Engineer: The target is a PD(D/E)XK endonuclease domain-containing protein from Alphaproteobacteria.

Target sequence: MPTIRNARGSDLIVTNDDESVFFGVQSKGFSKRYAVPLGMDLASLRSEWWVITIQANSDNPTCYVLRLGEVRELATQDKNGGRWWLEPKMYDRDEFREAWDRIRNAQC

Starting minibinder: QDNFAALPYVVRAFSALANGMLGPDGRFLADAPGSATARYTDPDGRRHELVATREGDALVVREFDLDRPRRVARARAVLRRSGSRSTFVLRLR

Modelled complex:
């Protein structure tokens, strides 16, 4: 299993110099192509945007940009109950890969 | 706005830059270094270095283009704790 540091992210409130734009980002960084632990309750997930970075410490990390609704929709729960996960096969898709324009376009 | 130009770089490198400076609760580690560095190559092949420096209660991220002969820093972001343990304000430049 990945270490807790490999699953570590932060809840970011993103703004610009004149504070005309505000949006939330949950950033999750991993050293490898790991599943993202989402906790026990999908309803408690908060940030509007999710950015999942794999190979985060390498020279060529890859980011995947998802909306909160997509994270919830694509999540799967452990067979023995409990934790929800976003598996790599669900987030490692062309529509999310480096899709930063999704965030930019949403601010218009 | 070009403010969004920094977002991919800062978010991409955030976990690597913060890992040596911040604990799980988002506070600076007692023995944190004064700065942390991450490098990456963008899809166009250009090499970048991001340097995160602790400046008071903030983490200031500056970018250097490694393919230029002159070291010119671009201030790209300021991260500052918000009132919660796990929330930061990321001000893009």
């Amino acid at each position: 299993m990945p270490t807790i540091r490999n699953a570590r992210g932060s809840d970011l409130i993103v703004t610009n110099d004149d504070e005309s734009v505000f949006f939330g980002v949950q950033s999750k960084g991993f050293s490898k192509r790991y599943a993202v632990p989402l906790g026990m309750d999908l309803a408690s997930l908060r940030s509007e945007w999710w950015v999942i970075t794999i190979q985060a410490n390498s020279d060529n990390p890859t980011c995947y940009v998802l909306r909160l609704g997509e994270v919830r929709e694509l999540a799967t729960q452990d067979k023995n109950g409990g934790r929800w996960w976003l598996e790599p096969k669900m987030y490692d898709r062309d529509e999310f890969r480096e899709a930063w324009d999704r965030i930019r376009n949403a601010q218009c | 706005q070009d403010n969004f130009a920094a977002l991919p770089y800062v978010v991409r490198a955030f976990s690597a830059l913060a890992n040596g400076m911040l604990g799980p609760d988002g506070r600076f580690l007692a023995d944190a270094p004064g700065s942390a560095t991450a490098r990456y190559t963008d899809p166009d092949g250009r090499r970048h270095e991001l340097v995160a420096t602790r400046e008071g209660d903030a983490l200031v991220v500056r970018e250097f283009d490694l393919d230029r002969p002159r070291r010119v820093a671009r201030a790209r972001a300021v991260l500052r704790r918000s009132g919660s343990r796990s929330t930061f304000v990321l001000r893009l430049r």

Analyst: All structures and binding outcomes here are computed predictions rather than measurements.

Engineer: The first trial is S15A+R85S. Binder S15, in the first helix, grazes target G29 and A56, while loop residue R85 has no lasting contact. What happens?

Analyst: Predicted binding is improved, and this becomes the incumbent, the design that subsequent substitutions build on. A15 rests against target T53, and the binder's A16 backbone gains a hydrogen bond to target N57. S85 stays unengaged. A small nonpolar group may suit position 15, though neither substitution is isolated.

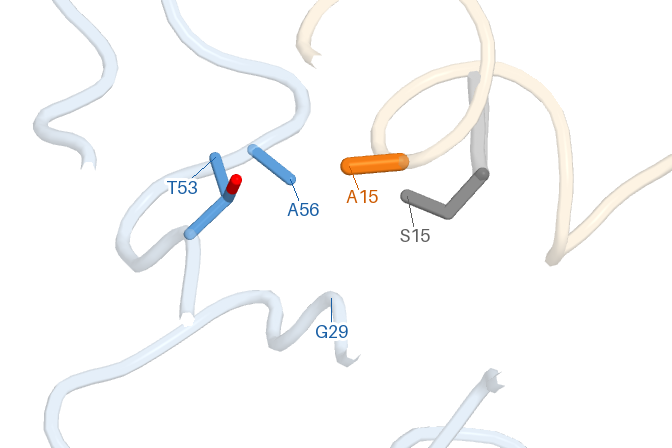
S15A beside target G29, T53 and A56, with the old side chain gray, the new one orange and target residues blue. Dashes in these pictures mark polar contacts in a single prediction; some don't hold up in repeat predictions, and the text doesn't count them.

Engineer: What about A18Q+S86A? Helical A18 has no stable partner, and loop residue S86 shares a backbone hydrogen bond with target D11.

Analyst: Predicted affinity increases, so both join the incumbent. Q18 lies against target S27 and hydrogen-bonds to its backbone and side chain, while A86 loses the backbone bond. Glutamine's new bonds plausibly outweigh that loss, but the gain belongs to the pair.

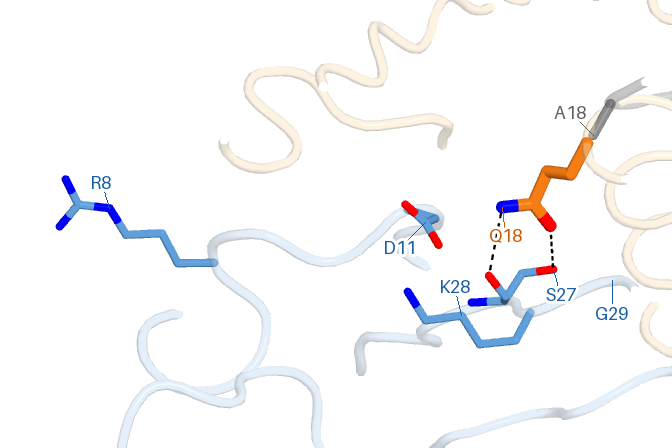
A18Q with target D11, S27, K28 and G29.

Engineer: Next is N19F+F88Y. Helical N19 touches target G29, F30, S31 and A56, hydrogen-bonding to N57 and the S31 backbone. Binder loop residue F88 contacts target L12 and pairs backbones with I13.

Analyst: Predicted binding is greatly reduced. Y88 keeps its position's contacts. F19 touches target F30, S31 and N57 without hydrogen bonds, and binder A16 loses its bond too. Stripping this polar network is the likelier cause.

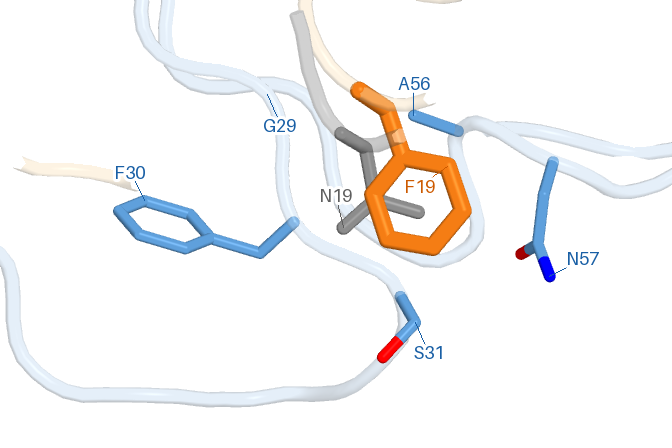
N19F among target F30, S31 and N57.

Engineer: And F14N+A15R, both in the helix? F14 sits against target D11, L12 and S27, and A15 against target T53.

Analyst: The pair is predicted to destabilize the complex severely. The binder shifts, both new residues only skim the target, and binder A16 and Q18 lose their hydrogen bonds. Asparagine probably fills too little space and arginine demands too much.

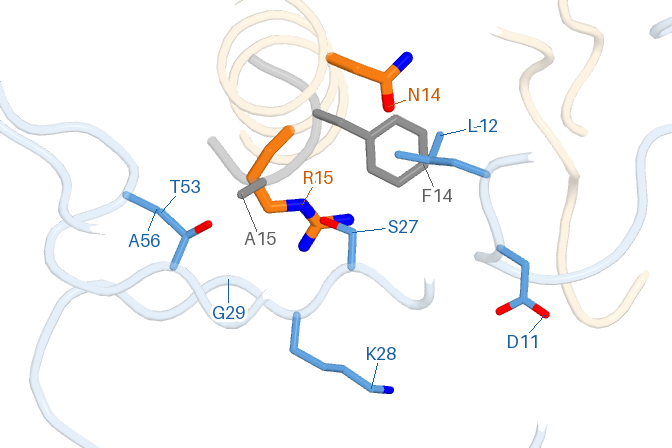
F14N+A15R near target L12, S27, G29 and T53.

Engineer: How does F4Y+S84T fare in the binder's loops? F4 touches target F23, I103, R104 and Q107, and S84 hydrogen-bonds to target D11.

Analyst: Predicted binding is essentially unchanged, so the incumbent stays. Y4 retains all those partners except target I103. T84 keeps its bond, touches target G9 and S10, and bonds to the G9 backbone. Both conservative changes seem tolerated, unless their effects cancel.

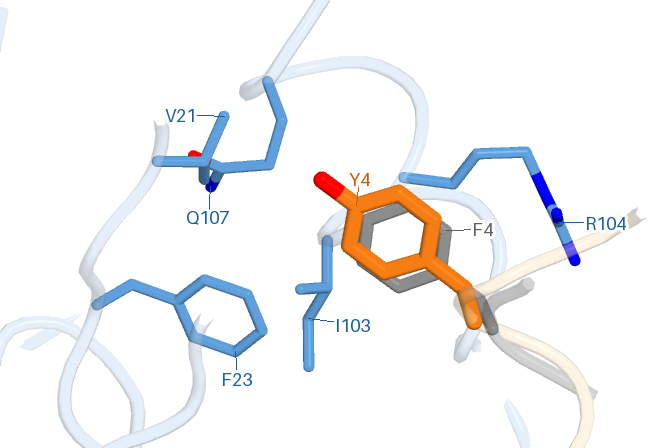
F4Y beside target F23, I103, R104 and Q107.

Engineer: What does Q18N do alone? The binder's glutamine hydrogen-bonds to target S27.

Analyst: Predicted affinity decreases sharply. N18 holds no lasting contact, and binder F14 loses target D11. Asparagine offers the same amide on a chain one carbon shorter, so reach appears essential.

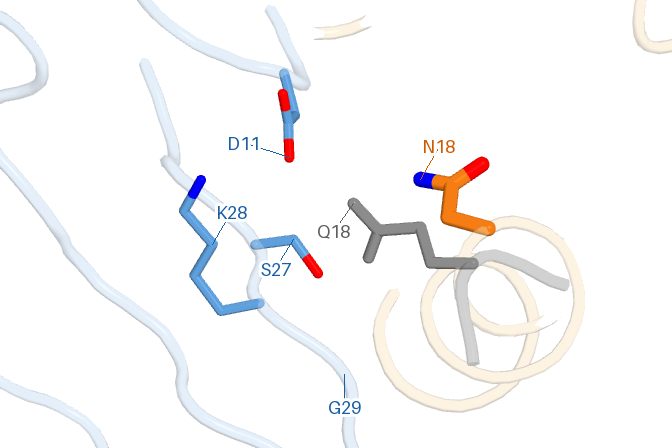
Q18N near target D11 and S27.

Engineer: Then L92A, in the binder's fifth strand? L92 touches target V14 and shares a backbone hydrogen bond with target T15.

Analyst: Predicted affinity stays about level, and the substitution is not kept. A92 loses both interactions and only brushes target D17, suggesting that this end of the strand contributes little.

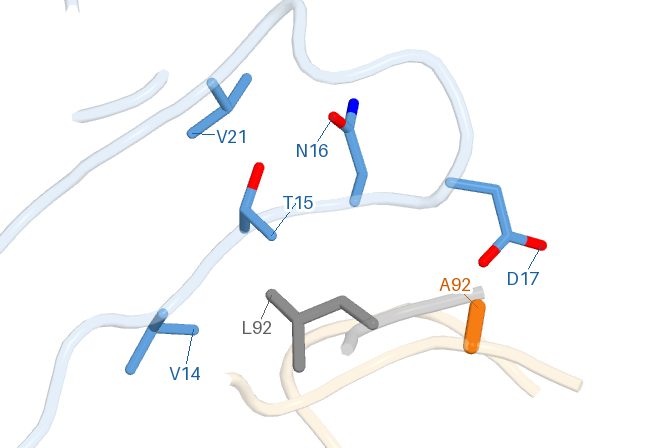
L92A alongside target V14, T15 and D17.

Engineer: Consider P8A+F14Y in the helix. P8 rests on target W100, and F14 on target D11, L12 and S27.

Analyst: Predicted binding is reduced. A8 still meets target W100. Y14 keeps target D11 and S27 and hydrogen-bonds to D11, but leaves L12. A polar bond may poorly replace that hydrophobic contact, although removing proline could also matter.

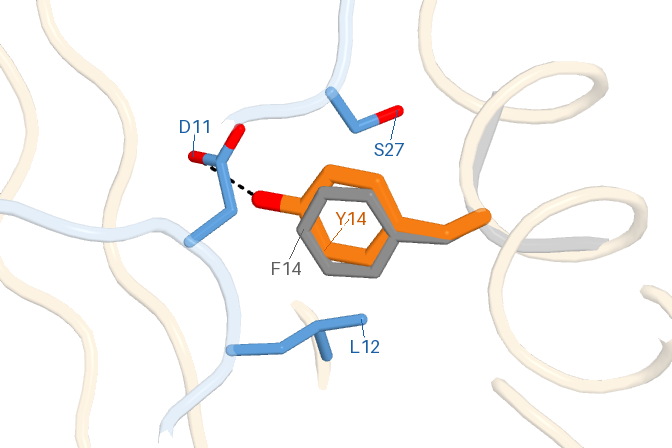
F14Y with target D11, L12 and S27.

Engineer: What about A15Y+L90Y? A15 touches target T53. L90, in the fifth strand, contacts target V14 and pairs backbones with target I13 and T15.

Analyst: Predicted affinity decreases steeply. Y15 meets target R8, G29 and A56 instead of T53, bonding to the G29 backbone, and binder A16 loses its bond. Y90 keeps the pairing but loses target V14. Despite added contacts elsewhere, one or both rings probably fit poorly.

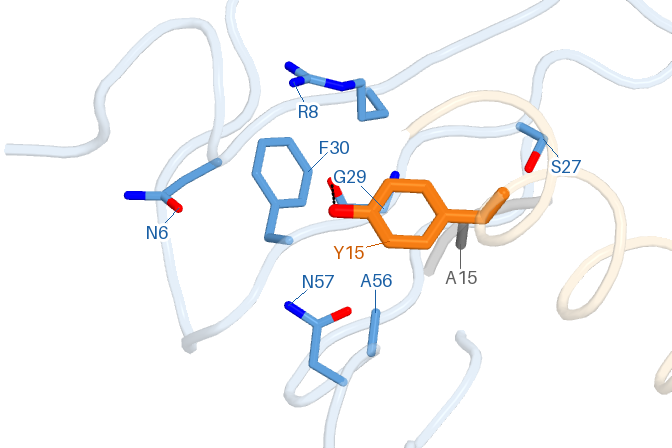
A15Y among target R8, G29, A56 and N57.

Engineer: And P8V+F14L? Again the proline starts on target W100, and the phenylalanine on target D11, L12 and S27.

Analyst: This is predicted to destabilize the complex. V8 retains target W100, but L14 merely grazes target S27, and binder R12 leaves target P61 and C63. Leucine may lack the ring's broad surface, though valine could share responsibility.

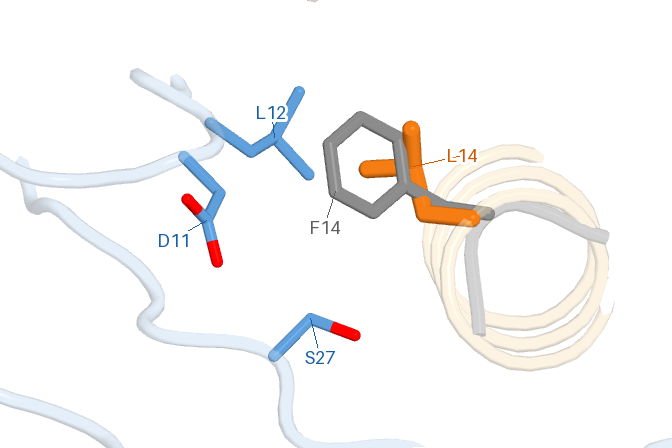
F14L beside target D11, L12 and S27.

Engineer: Next comes L7R+S84Y. Helical L7 lies against target W100 and I103, while S84 hydrogen-bonds to target D11.

Analyst: Predicted binding is strongly reduced. R7 only skims target V14 and T15, and Y84 touches target R8 instead. Binder F4 moves, and binder D2 loses its salt bridge to target R104. A charge entering a hydrophobic patch is a plausible cause.

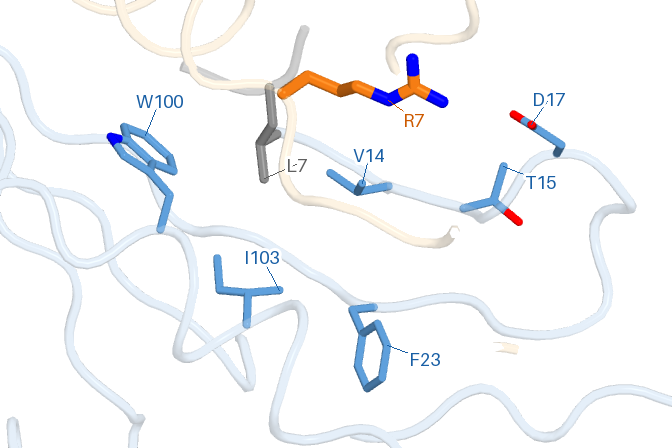
L7R with target V14, T15, W100 and I103.

Engineer: How about F4L+F14W? F4 contacts target F23, I103, R104 and Q107, and F14 spans target D11, L12 and S27.

Analyst: Predicted affinity decreases. L4 keeps only target F23 and R104, and W14 only target L12. Leucine may be too small for its site, or tryptophan awkwardly shaped for its own.

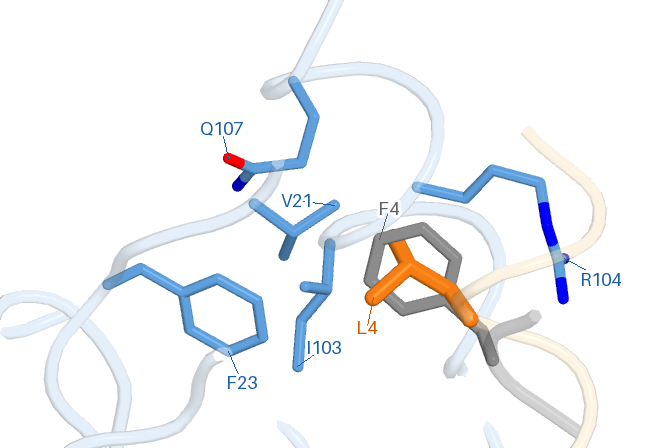
F4L near target F23, I103, R104 and Q107.

Engineer: What of L17I? This binder helix residue has no regular target partner.

Analyst: Predicted binding is about the same, and the incumbent stands. I17 is also unengaged. Binder A16 and N19 lose their hydrogen bonds to target N57, so those particular bonds may be dispensable.

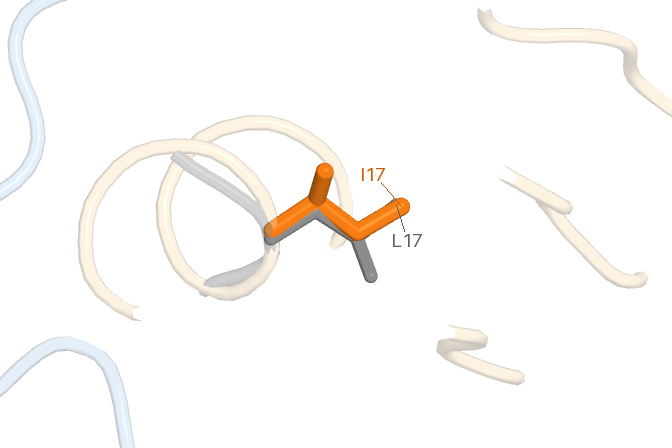
L17I, with no target residue near enough to draw.

Engineer: And F14R+L90F? F14 touches target D11, L12 and S27. L90 touches target V14 and pairs with the target backbone at I13 and T15.

Analyst: Together they are predicted to destabilize the complex greatly. R14 touches target L12 and bonds to the D11 backbone, but binder Q18 loses part of its hold on target S27. F90 keeps only the bond to target T15. Charge may disturb the helix site, and bulk the strand pairing.

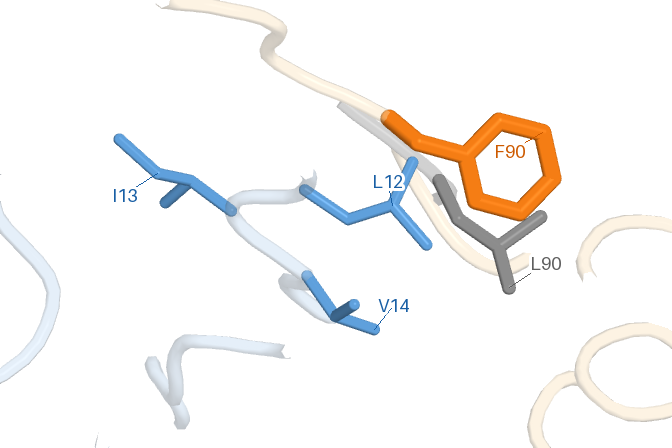
L90F alongside target L12, I13 and V14.

Engineer: What happens with V89T? This fifth-strand valine rests against target T15.

Analyst: Predicted affinity is roughly unchanged, so valine stays. T89 keeps that contact, probably because threonine has a similar branched shape.

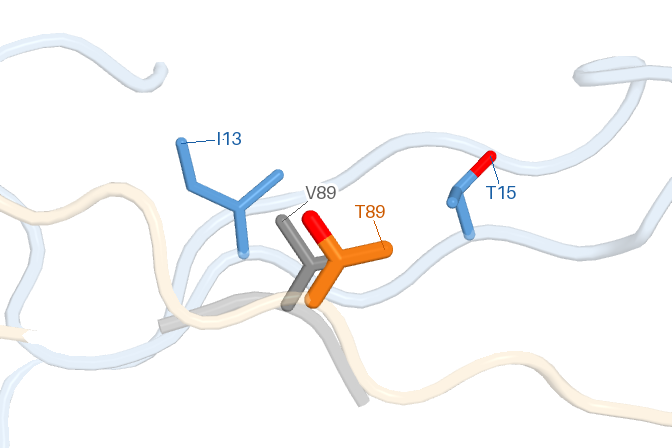
V89T beside target I13 and T15.

Engineer: Now L7P+L90V. L7 contacts target W100 and I103, while L90 contacts target V14 between its backbone bonds.

Analyst: Predicted binding is much reduced. P7 retains only target W100, and V90 keeps its backbone bonds but loses target V14. Both offer less hydrophobic reach, and proline may also distort the helix.

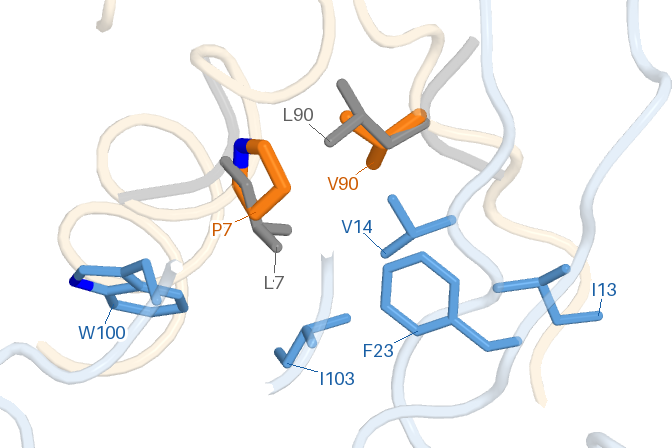
L7P+L90V with target I13, V14, W100 and I103.

Engineer: What about A15Q+A16L in the helix? A15 touches target T53, and the A16 backbone bonds to target N57.

Analyst: There is a large decrease in predicted affinity. Q15 hydrogen-bonds to target S27 and T53, while binder Q18 loses its bonds to that serine. L16 touches target N57 without bonding. The new glutamine may compete with Q18, though leucine's share is unresolved.

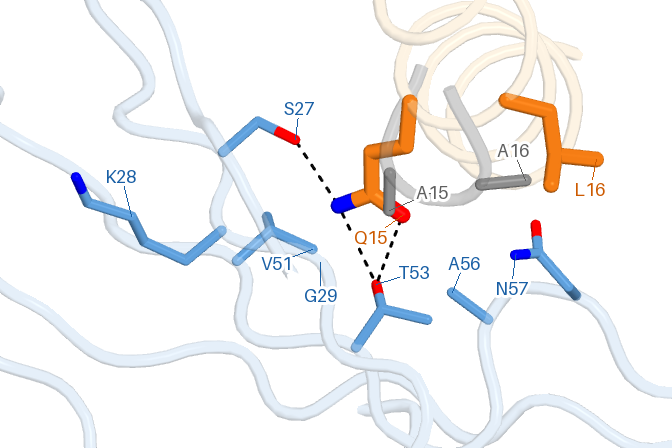
A15Q+A16L among target S27, T53 and N57.

Engineer: And N3D? N3, in the binder's opening loop, has no persistent target contact.

Analyst: Predicted binding is improved, making this the incumbent. D3 touches target N16, binder V89 gains target I13, and binder F4 loses target I103. No new salt bridge appears, so the contacts do not clearly explain why the charge helps.

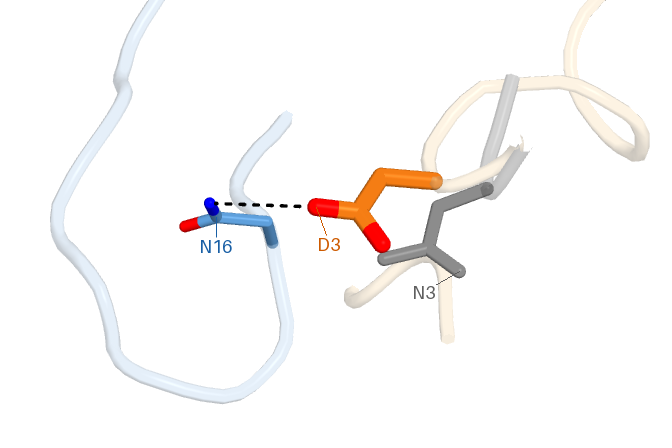
N3D beside target N16.

Engineer: Which design is best overall?

Analyst: The one carrying N3D+S15A+A18Q+R85S+S86A, whose predicted binding is greatly improved over the start, with a confidently modelled interface.

Its sequence: QDDFAALPYVVRAFAALQNGMLGPDGRFLADAPGSATARYTDPDGRRHELVATREGDALVVREFDLDRPRRVARARAVLRRSGSSATFVLRLR

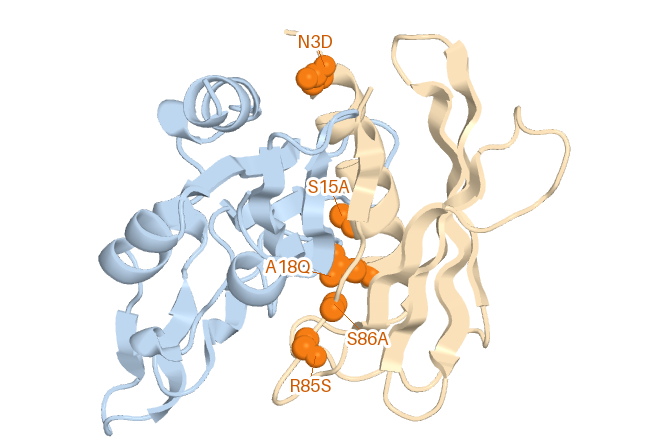
The final complex, with the target pale blue, the binder pale orange and side chains differing from the start as orange spheres.

Engineer: What does this target want from a binder?

Analyst: The predictions favor hydrophobic binder residues at 4, 7, 8 and 11, covering the patch around target F23 and W100. Further along the helix, they favor phenylalanine at 14, alanine at 15, asparagine at 19 and, most clearly, glutamine at 18 to reach target S27. Aspartate is preferred to asparagine at 3.

Binder residues 88 to 92 pair backbones with target I13 and T15, with leucine favored at 90 and some latitude at 89 and 92. Binder R12 and R91 form salt bridges with target E98 and E19, though neither is varied.

The predictions argue against shortening 18, enlarging 15, replacing the ring at 14, or putting charge or proline at 7 and aromatics at 19 or 90. Apart from the first, those warnings rest on paired substitutions and are less certain.